# Designing an antibody against a PepSY-like domain protein

The target is a beta-lactamase-inhibitor-like PepSY-like domain-containing protein from Bacteroidota.

Target sequence: MSSTCSKHDDMVSGSTTVSSSSVPSAVTGSFNTRYPTASGQIEWEKENGNTYKVKFFLGAQRWQAIFGSDGSFISEKMI

Starting antibody Fv, numbered sequentially along each chain: VH: DVKLQESGGGSVKLGGSLKLSCVVSGFTDSRHFMSWVRQTPEKRLELVAVISWYGDETYYPDNVKGRFTISRDNAENTLYLQMSSLKSEDTALYYCARNDPRDGAMDYWGQGTSVTVSS VL: DIQLTQSPASLAVSLGQRATISCRASQSLIRRGVNLLHWYQHKPGQPPKLLIKYASTLVSGVPARFSGSGSGTDFTLNIHPVEEEDTATYYCQHFLGFGTTFGGGTKLEIK

Predicted starting complex, target first:
């Protein structure tokens, strides 16, 4: 039985680092098309709700973006 | 609508200094970089300087490095170019432009301010 | 360092005809599967205007008579049909890291 309290609410921390090979090709394709200048180590995380977060660099600035599993762009921000 | 307006151009003697300004109005997206690009009398476009949004990264091509300094004041929505040790080759129409860091495209440009360096 | 060579340096085209402008890169401009090559129009007395991104993607609000093609090192801007208002200098541009390279420009005149 799931117990939900402030410390055990996994909705905030429900992301899991995944290898790029497990990311849908629609998502990696959208990433490559949107951020052709991306550099540095590309890190993927699978989010709750079937979305994917990617962390990368544009120049020396770290960024993250979130895509739906169908490759749709959801959001981006500097981190 | 984003609009950019340069000012501060003029005539200056060899070895002189000049500071250009670019005021940004209608700005709604804070994640863009800013650039200075100049058009020479021969109608070539040359990058002069680039600055990241927070000003923590800058880039200069070799022919202006050490002589020009790009800076920005985000509270005043203003971009600057401090030019020193001016050479005749620096005579140009100077534009500020907004860059998309994702692909390097410059989607907004100002009208330009003219700099003439004379002996 | 990537160099962009445009040809011709100038051309004159009759109203309604096709203008073809070439941009050649010293190395491939493909990054992450896309061509990082952009085209600009610069009319006298006006700021430069972005026309095409990624070699072939038309920017919103740009007339459909503008088109771009090519991949890797060879790129083409086409204007068809050419109109009076197209008198301008056209530049290709590549960006990598913070570095930006422009082609030398191609001046188009309508005769």
């Amino acid at each position: 039985m799931s117990s939900t309290c402030s410390k055990h609410d996994d909705m905030v921390s429900g992301s899991t680092t995944v290898s790029s090979s497990s990311v849908p090709s629609a998502v990696t394709g959208s990433f490559n098309t949107r951020y052709p200048t991306a550099s540095g180590q590309i890190e993927w995380e699978k989010e709750n709700g079937n979305t994917y977060k990617v962390k990368f660099f544009l120049g020396a600035q770290r960024w993250q973006a979130i895509f739906g599993s169908d490759g749709s762009f959801i959001s981006e921000k500097m981190i | 609508d984003v609009k950019l307006q340069e000012s501060g151009g003029g005539s200056v003697k060899l070895g002189g200094s000049l500071k250009l300004s670019c005021v940004v109005s209608g700005f709604t997206d804070s994640r863009h970089f800013m650039s200075w690009v100049r058009q020479t009398p021969e109608k070539r476009l040359e990058l002069v300087a680039v600055i990241s949004w927070y000003g923590d990264e800058t880039y200069y091509p070799d022919n202006v490095k050490g002589r020009f300094t790009i800076s920005r004041d985000n509270a005043e929505n203003t971009l600057y170019l401090q030019m020193s040790s001016l050479k005749s080759e620096d005579t140009a129409l100077y534009y500020c432009a907004r860059n998309d860091p994702r692909d390097g495209a410059m989607d907004y440009w100002g009208q330009g301010t003219s700099v003439t360096v004379s002996s | 360092d990537i160099q962009l060579t445009q040809s011709p340096a100038s051309l004159a085209v009759s109203l309604g005809q096709r203008a073809t402008i070439s941009c050649r890169a010293s190395q491939s401009l493909i990054r992450r599967g896309v061509n990082l090559l952009h085209w600009y129009q610069h009319k006298p007395g006006q700021p430069p205007k972005l026309l095409i991104k990624y070699a072939s993607t038309l920017v919103s609000g740009v007339p459909a008579r503008f088109s771009g093609s090519g991949s890797g090192t060879d790129f083409t801007l086409n204007i068809h049909p050419v109109e009076e208002e197209d008198t301008a200098t056209y530049y290709c541009q590549h960006f990598l890291g913070f570095g930006t390279t422009f082609g030398g420009g191609t001046k188009l005149e309508i005769k």

All structures and binding outcomes here are computed predictions, not measurements.

Round 1. Here's the takeaway for heavy-chain R102->Y/D103->S: predicted binding holds steady, so the starting design remains the parent. R102 sits in CDR-H3 against target Y35, hydrogen bonding to T37 through its backbone and forming a salt bridge with E76. Tyrosine hydrogen bonds to E76 instead and adds packing on target L58 and W63, but heavy-chain P101 loses its hold on T37 and L58. S103 gives up only glancing contacts. Gains and losses may cancel.

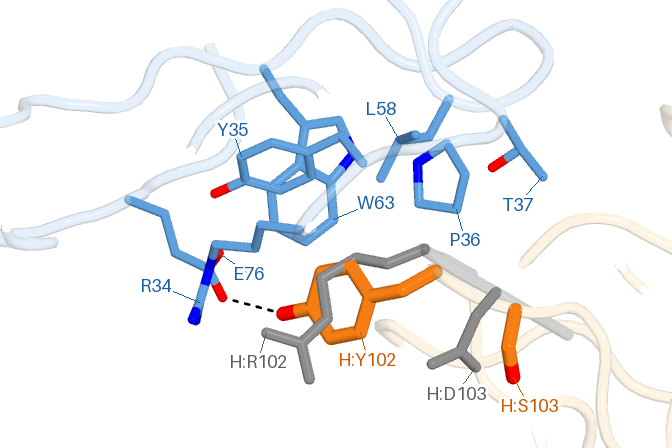
Heavy-chain R102->Y/D103->S near target Y35, T37 and E76, with old side chains gray, new ones orange and target residues blue. These views use one predicted model apiece and draw its polar contacts as dashes; the description keeps to bonds found in a majority of the models.

Round 2. If we introduce heavy-chain E57->L/R102->Q, we see far looser predicted binding. In the parent, E57 in CDR-H2 hydrogen bonds to the backbone of target A60, which a leucine side chain cannot do, and glutamine is shorter than arginine and uncharged. The variant has no reliable modelled structure, so neither replacement can be singled out.

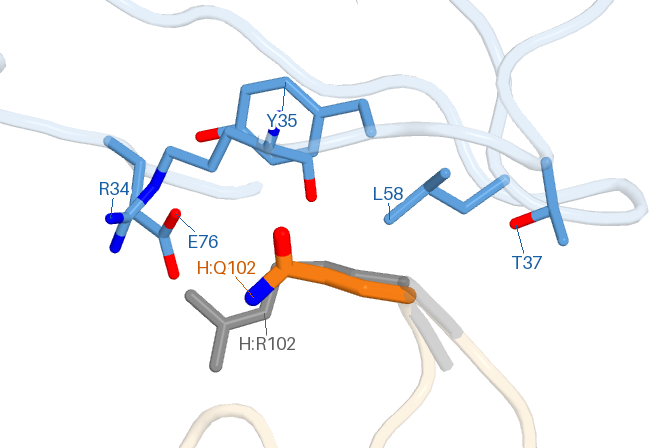
Heavy-chain R102->Q with target R34, Y35, T37 and E76.

Round 3. The predicted grip of the heavy-chain W53->M/Y54->K variant tightens, and it becomes the parent. Both CDR-H2 aromatics lean on target M78 beforehand. Afterward, M53 lies against target Q61 and W63, while K54 grazes Q61. Flexible side chains may fit these strand residues better than rigid rings. The gain comes even though heavy-chain R102 loses its salt bridge to target E76.

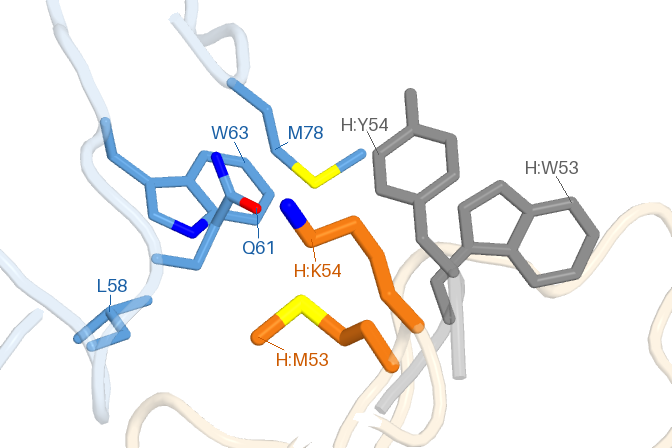
Heavy-chain W53->M/Y54->K with target Q61, W63 and M78.

Round 4. Following heavy-chain D103->Y/light-chain V34->W, the antibody is predicted to bind much more weakly. In the parent, V34 in CDR-L1 rests on target P36, and D103 brushes P36 and T37. Two large rings might crowd this loop, but the model cannot place the variant with confidence.

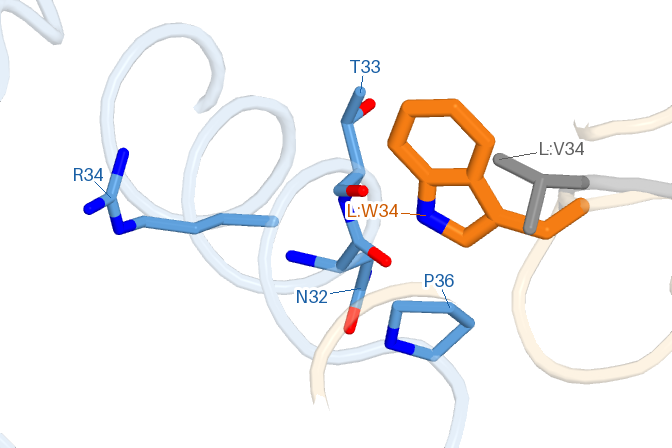
Light-chain V34->W, laid onto the parent's pose, with target T33 and P36.

Round 5. In the model, light-chain Y54->H appears to boost binding, and it is carried forward. This CDR-L2 tyrosine only skims target T33 and P36 in the parent, and the smaller histidine makes no lasting contact. The contacts do not explain the gain.

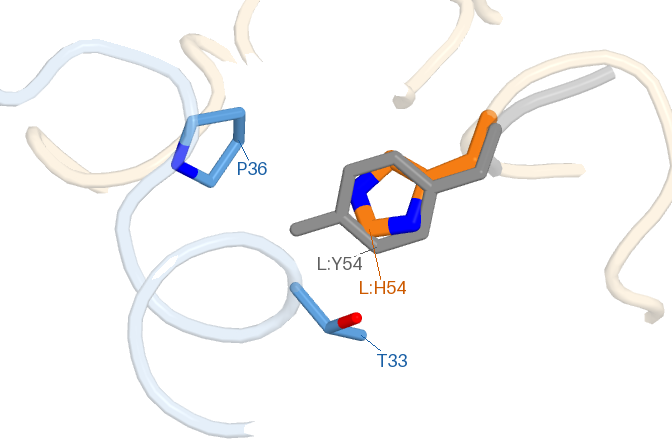
Light-chain Y54->H with target T33 and P36.

Round 6. The heavy-chain P101->T/light-chain R32->Q variant shows a large loss of predicted affinity. P101 packs against target L58 and hydrogen bonds to T37 through its backbone. R32, in CDR-L1, hydrogen bonds to target N32 and the A38 backbone while lying along P36 and I42. Losing proline's rigidity or arginine's reach could be costly, though no dependable structure emerges to tell us which.

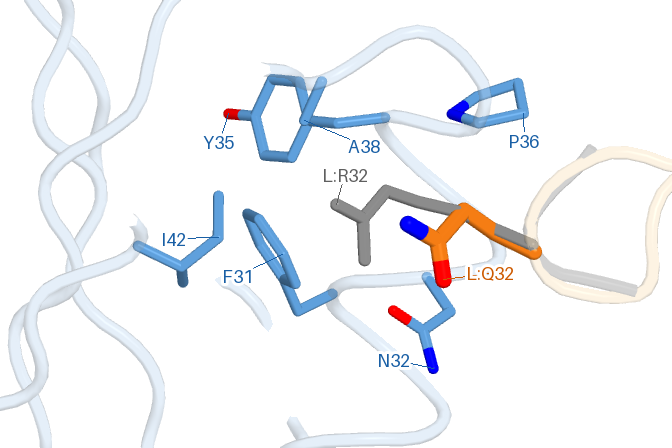
Light-chain R32->Q with target N32, P36, A38 and I42.

Round 7. The takeaway for heavy-chain F33->P/M53->Y is that predicted binding holds steady, and the parent stays. M53 now spans target Q61, W63 and M78, whereas tyrosine reaches only M78. P33 drops a faint touch on target L58, and heavy-chain P101 lets go of T37 and L58. The thinner contacts do not explain the even result.

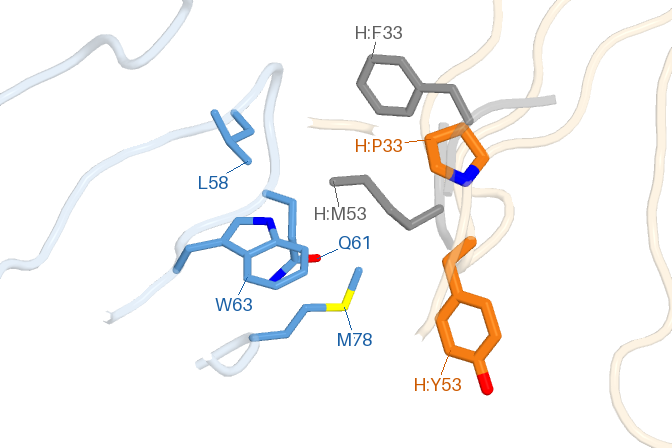
Heavy-chain F33->P/M53->Y with target L58, Q61, W63 and M78.

Round 8. Introducing heavy-chain R31->L/light-chain V34->W gives far looser predicted binding. R31, in CDR-H1, packs against target W63 and forms a salt bridge with E76. Leucine does neither and merely grazes M78. W34 adds contact with target T33, and heavy-chain R102 regains its bridge to E76, but these do not compensate. Losing R31 is a plausible cause, although V34->W also features in the round 4 drop.

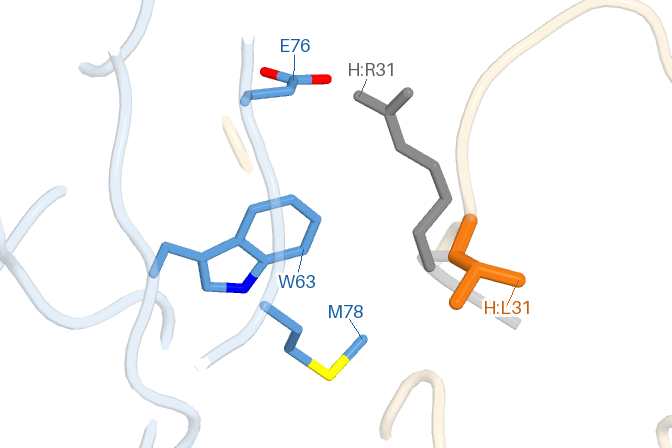
Heavy-chain R31->L with target W63, E76 and M78.

Round 9. The predicted grip of the heavy-chain S30->A/R102->N variant loosens sharply. S30 has only a slight touch on target M78 to lose. N102 stays against target Y35 and keeps some hydrogen bonding to T37, but the backbone-to-backbone bond disappears. Tyrosine loses that bond too in round 1 without a net penalty, perhaps because it supplies extra packing that asparagine cannot.

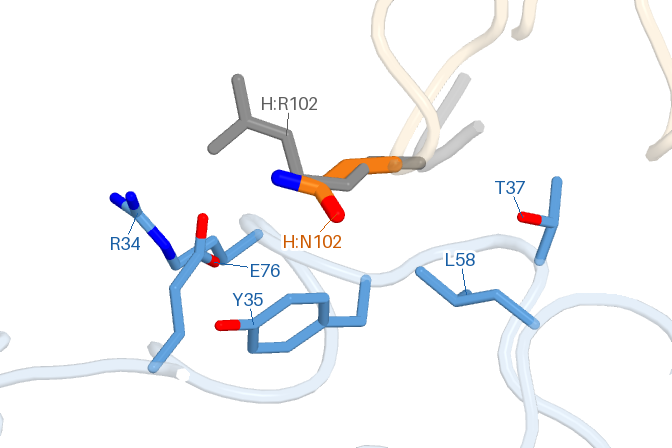
Heavy-chain R102->N with target R34, Y35 and T37.

Round 10. Following light-chain R32->G, the antibody is expected to bind much more weakly. The hydrogen bonds to target N32 and A38 vanish, along with the packing on P36 and I42, and glycine hardly reaches N32 and T33. This lone replacement isolates the arginine's importance. Its long stem and hydrogen-bonding tip seem well suited to the spot where the target's helix runs into a loop.

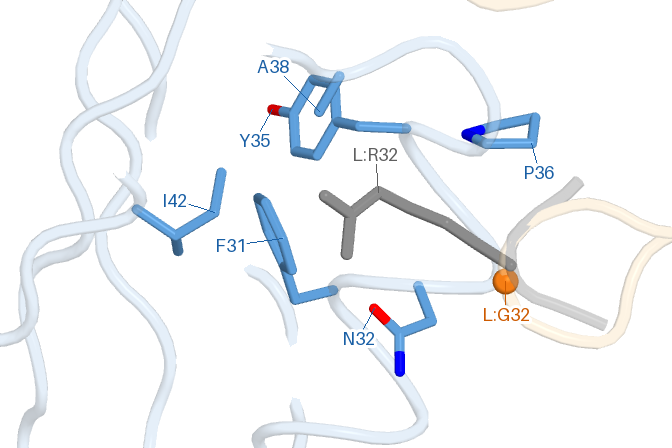
Light-chain R32->G with target N32, P36, A38 and I42.

Round 11. By prediction, heavy-chain S30->R/E57->Y appears to compromise binding. R30, like the serine, just brushes target M78. Y57 still rests on target A60 but loses glutamate's hydrogen bond to its backbone. Elsewhere, heavy-chain M53 leaves target W63, and heavy-chain R102 loses its backbone pairing with T37.

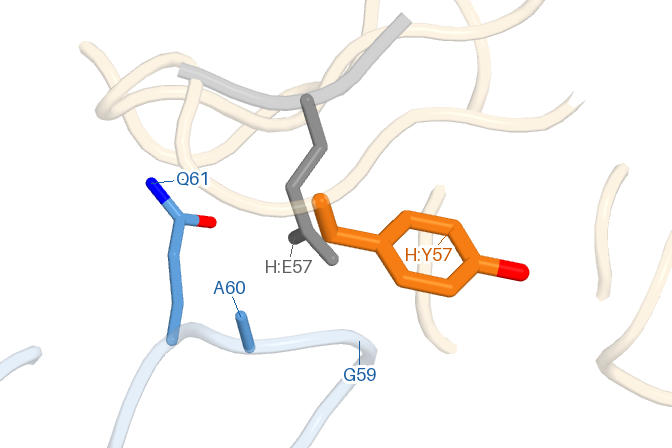
Heavy-chain E57->Y with target G59, A60 and Q61.

Round 12. The heavy-chain E57->W variant shows a loss of predicted affinity. Tryptophan also packs against target A60 without the hydrogen bond. Light-chain L36 gains contact with target T37, but heavy-chain M53 slips off Q61 and W63, and heavy-chain R102 again loses its backbone pairing. With only one replacement involved, the likely lesson is that bulk cannot substitute for a well-placed hydrogen-bond acceptor.

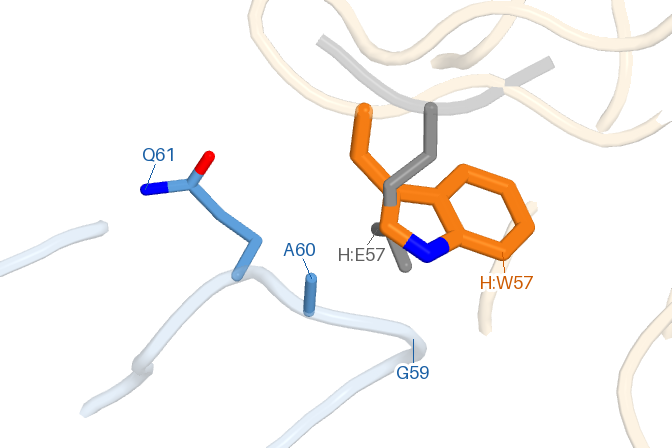
Heavy-chain E57->W with target G59, A60 and Q61.

Round 13. Here's the takeaway for light-chain R31->D/R32->D: predicted binding deteriorates badly. R31 only skims target P36, but short, negative aspartate can supply neither the reach nor the hydrogen-bond donors of R32. That fits round 10, although this variant yields no trustworthy structure to check.

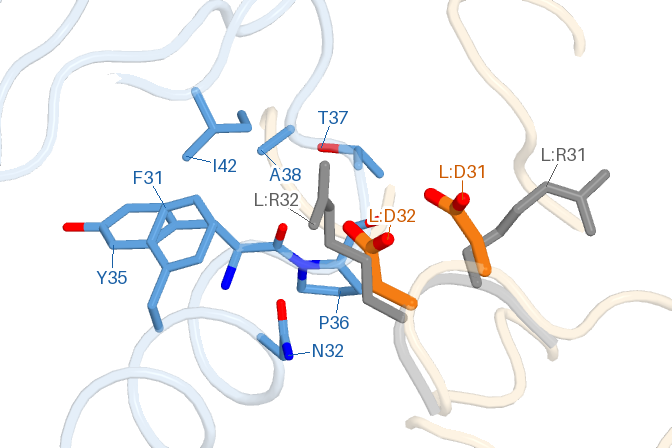
Light-chain R31->D/R32->D, laid onto the parent's pose, with target N32, P36 and A38.

Round 14. If we introduce heavy-chain H32->Y/N99->I, we see tighter predicted binding, and this variant becomes the parent. Neither position makes steady contact with the target, before or after. However, heavy-chain M53 trades target M78 for L58, and heavy-chain E57 gains packing on G59. The replacements may act indirectly, by adjusting CDR-H1 and CDR-H3, and their contributions cannot be separated.

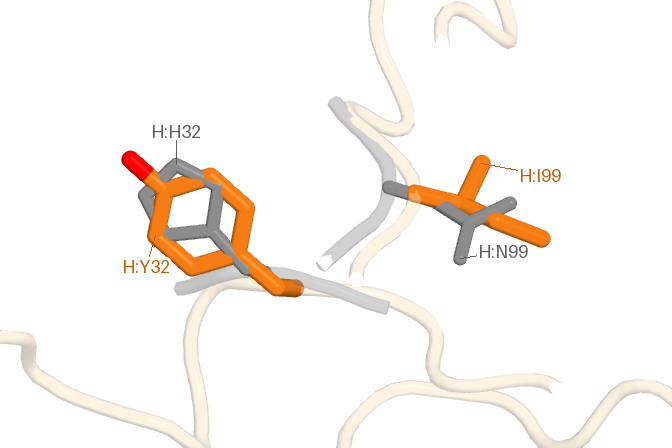
Heavy-chain H32->Y/N99->I, with no target residue close enough to draw.

Round 15. The predicted grip of the heavy-chain E57->T/light-chain F95->I variant loosens. Threonine is polar but apparently too short, losing the hydrogen bond to target A60 and the packing on G59. In CDR-L3, isoleucine gives up phenylalanine's contact with target T37. Either loss could contribute.

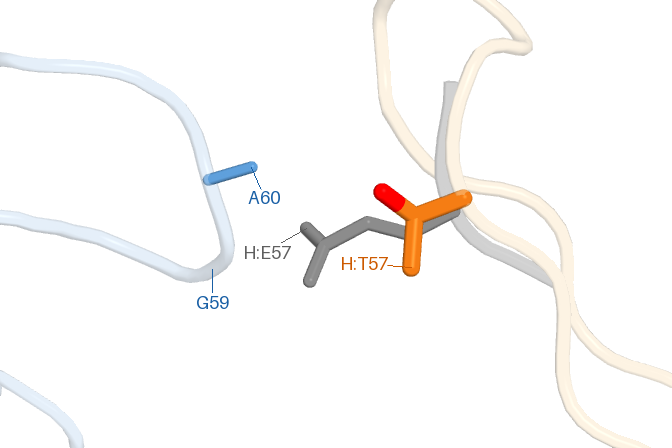
Heavy-chain E57->T with target G59 and A60.

Round 16. Following heavy-chain D56->Q/light-chain F98->Y, the antibody is predicted to bind about as strongly as before, and the parent stays. Q56 grazes target Q61 instead of A60, and Y98 brushes A60 as well as G59, while heavy-chain E57 loses its packing on G59. Both replaced positions sit at the rim of the interface, which may explain their tolerance.

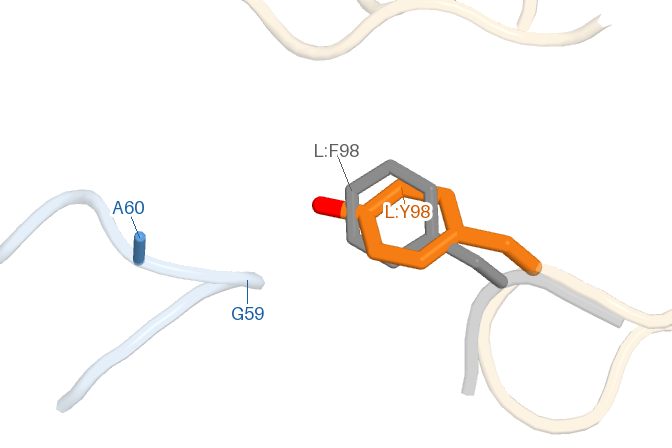
Light-chain F98->Y with target G59 and A60.

The best design is the round 14 variant, which carries heavy-chain H32->Y/W53->M/Y54->K/N99->I and light-chain Y54->H. It is predicted to bind far better than the start, with a confidently modelled interface.

Final sequence: VH: DVKLQESGGGSVKLGGSLKLSCVVSGFTDSRYFMSWVRQTPEKRLELVAVISMKGDETYYPDNVKGRFTISRDNAENTLYLQMSSLKSEDTALYYCARIDPRDGAMDYWGQGTSVTVSS VL: DIQLTQSPASLAVSLGQRATISCRASQSLIRRGVNLLHWYQHKPGQPPKLLIKHASTLVSGVPARFSGSGSGTDFTLNIHPVEEEDTATYYCQHFLGFGTTFGGGTKLEIK

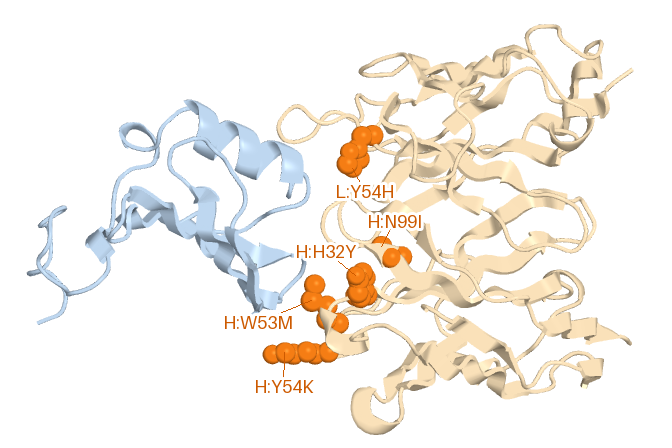
The whole final complex, with the target pale blue, the antibody pale orange and the side chains that differ from the start as orange spheres.

So what does this target want? Around target N32, P36 and A38, the predictions favor a long hydrogen-bond donor, supplied by light-chain R32. Light-chain V34, L36 and F95 add hydrophobic packing on target P36 and T37, and heavy-chain P101 and R102 hold T37 through their backbones. Heavy-chain position 102 seems to need a large side chain, either arginine or possibly tyrosine.

At the target's strands and the loop between them, the predictions favor heavy-chain R31 paired with target E76, and heavy-chain E57 accepting a hydrogen bond from the A60 backbone. They also favor the flexible heavy-chain pair M53 and K54: in the final model, methionine covers target L58, Q61 and W63, and lysine hydrogen bonds to Q61. Away from direct contact, light-chain H54 and the heavy-chain Y32 and I99 pair are worth keeping.

The predictions argue most clearly against stripping away the light-chain R32 side chain or trading heavy-chain E57 for a bulky ring. Leucine at heavy-chain 31, smaller amides at heavy-chain 102 and tryptophan at light-chain 34 also look unfavorable, though each appears only alongside another replacement.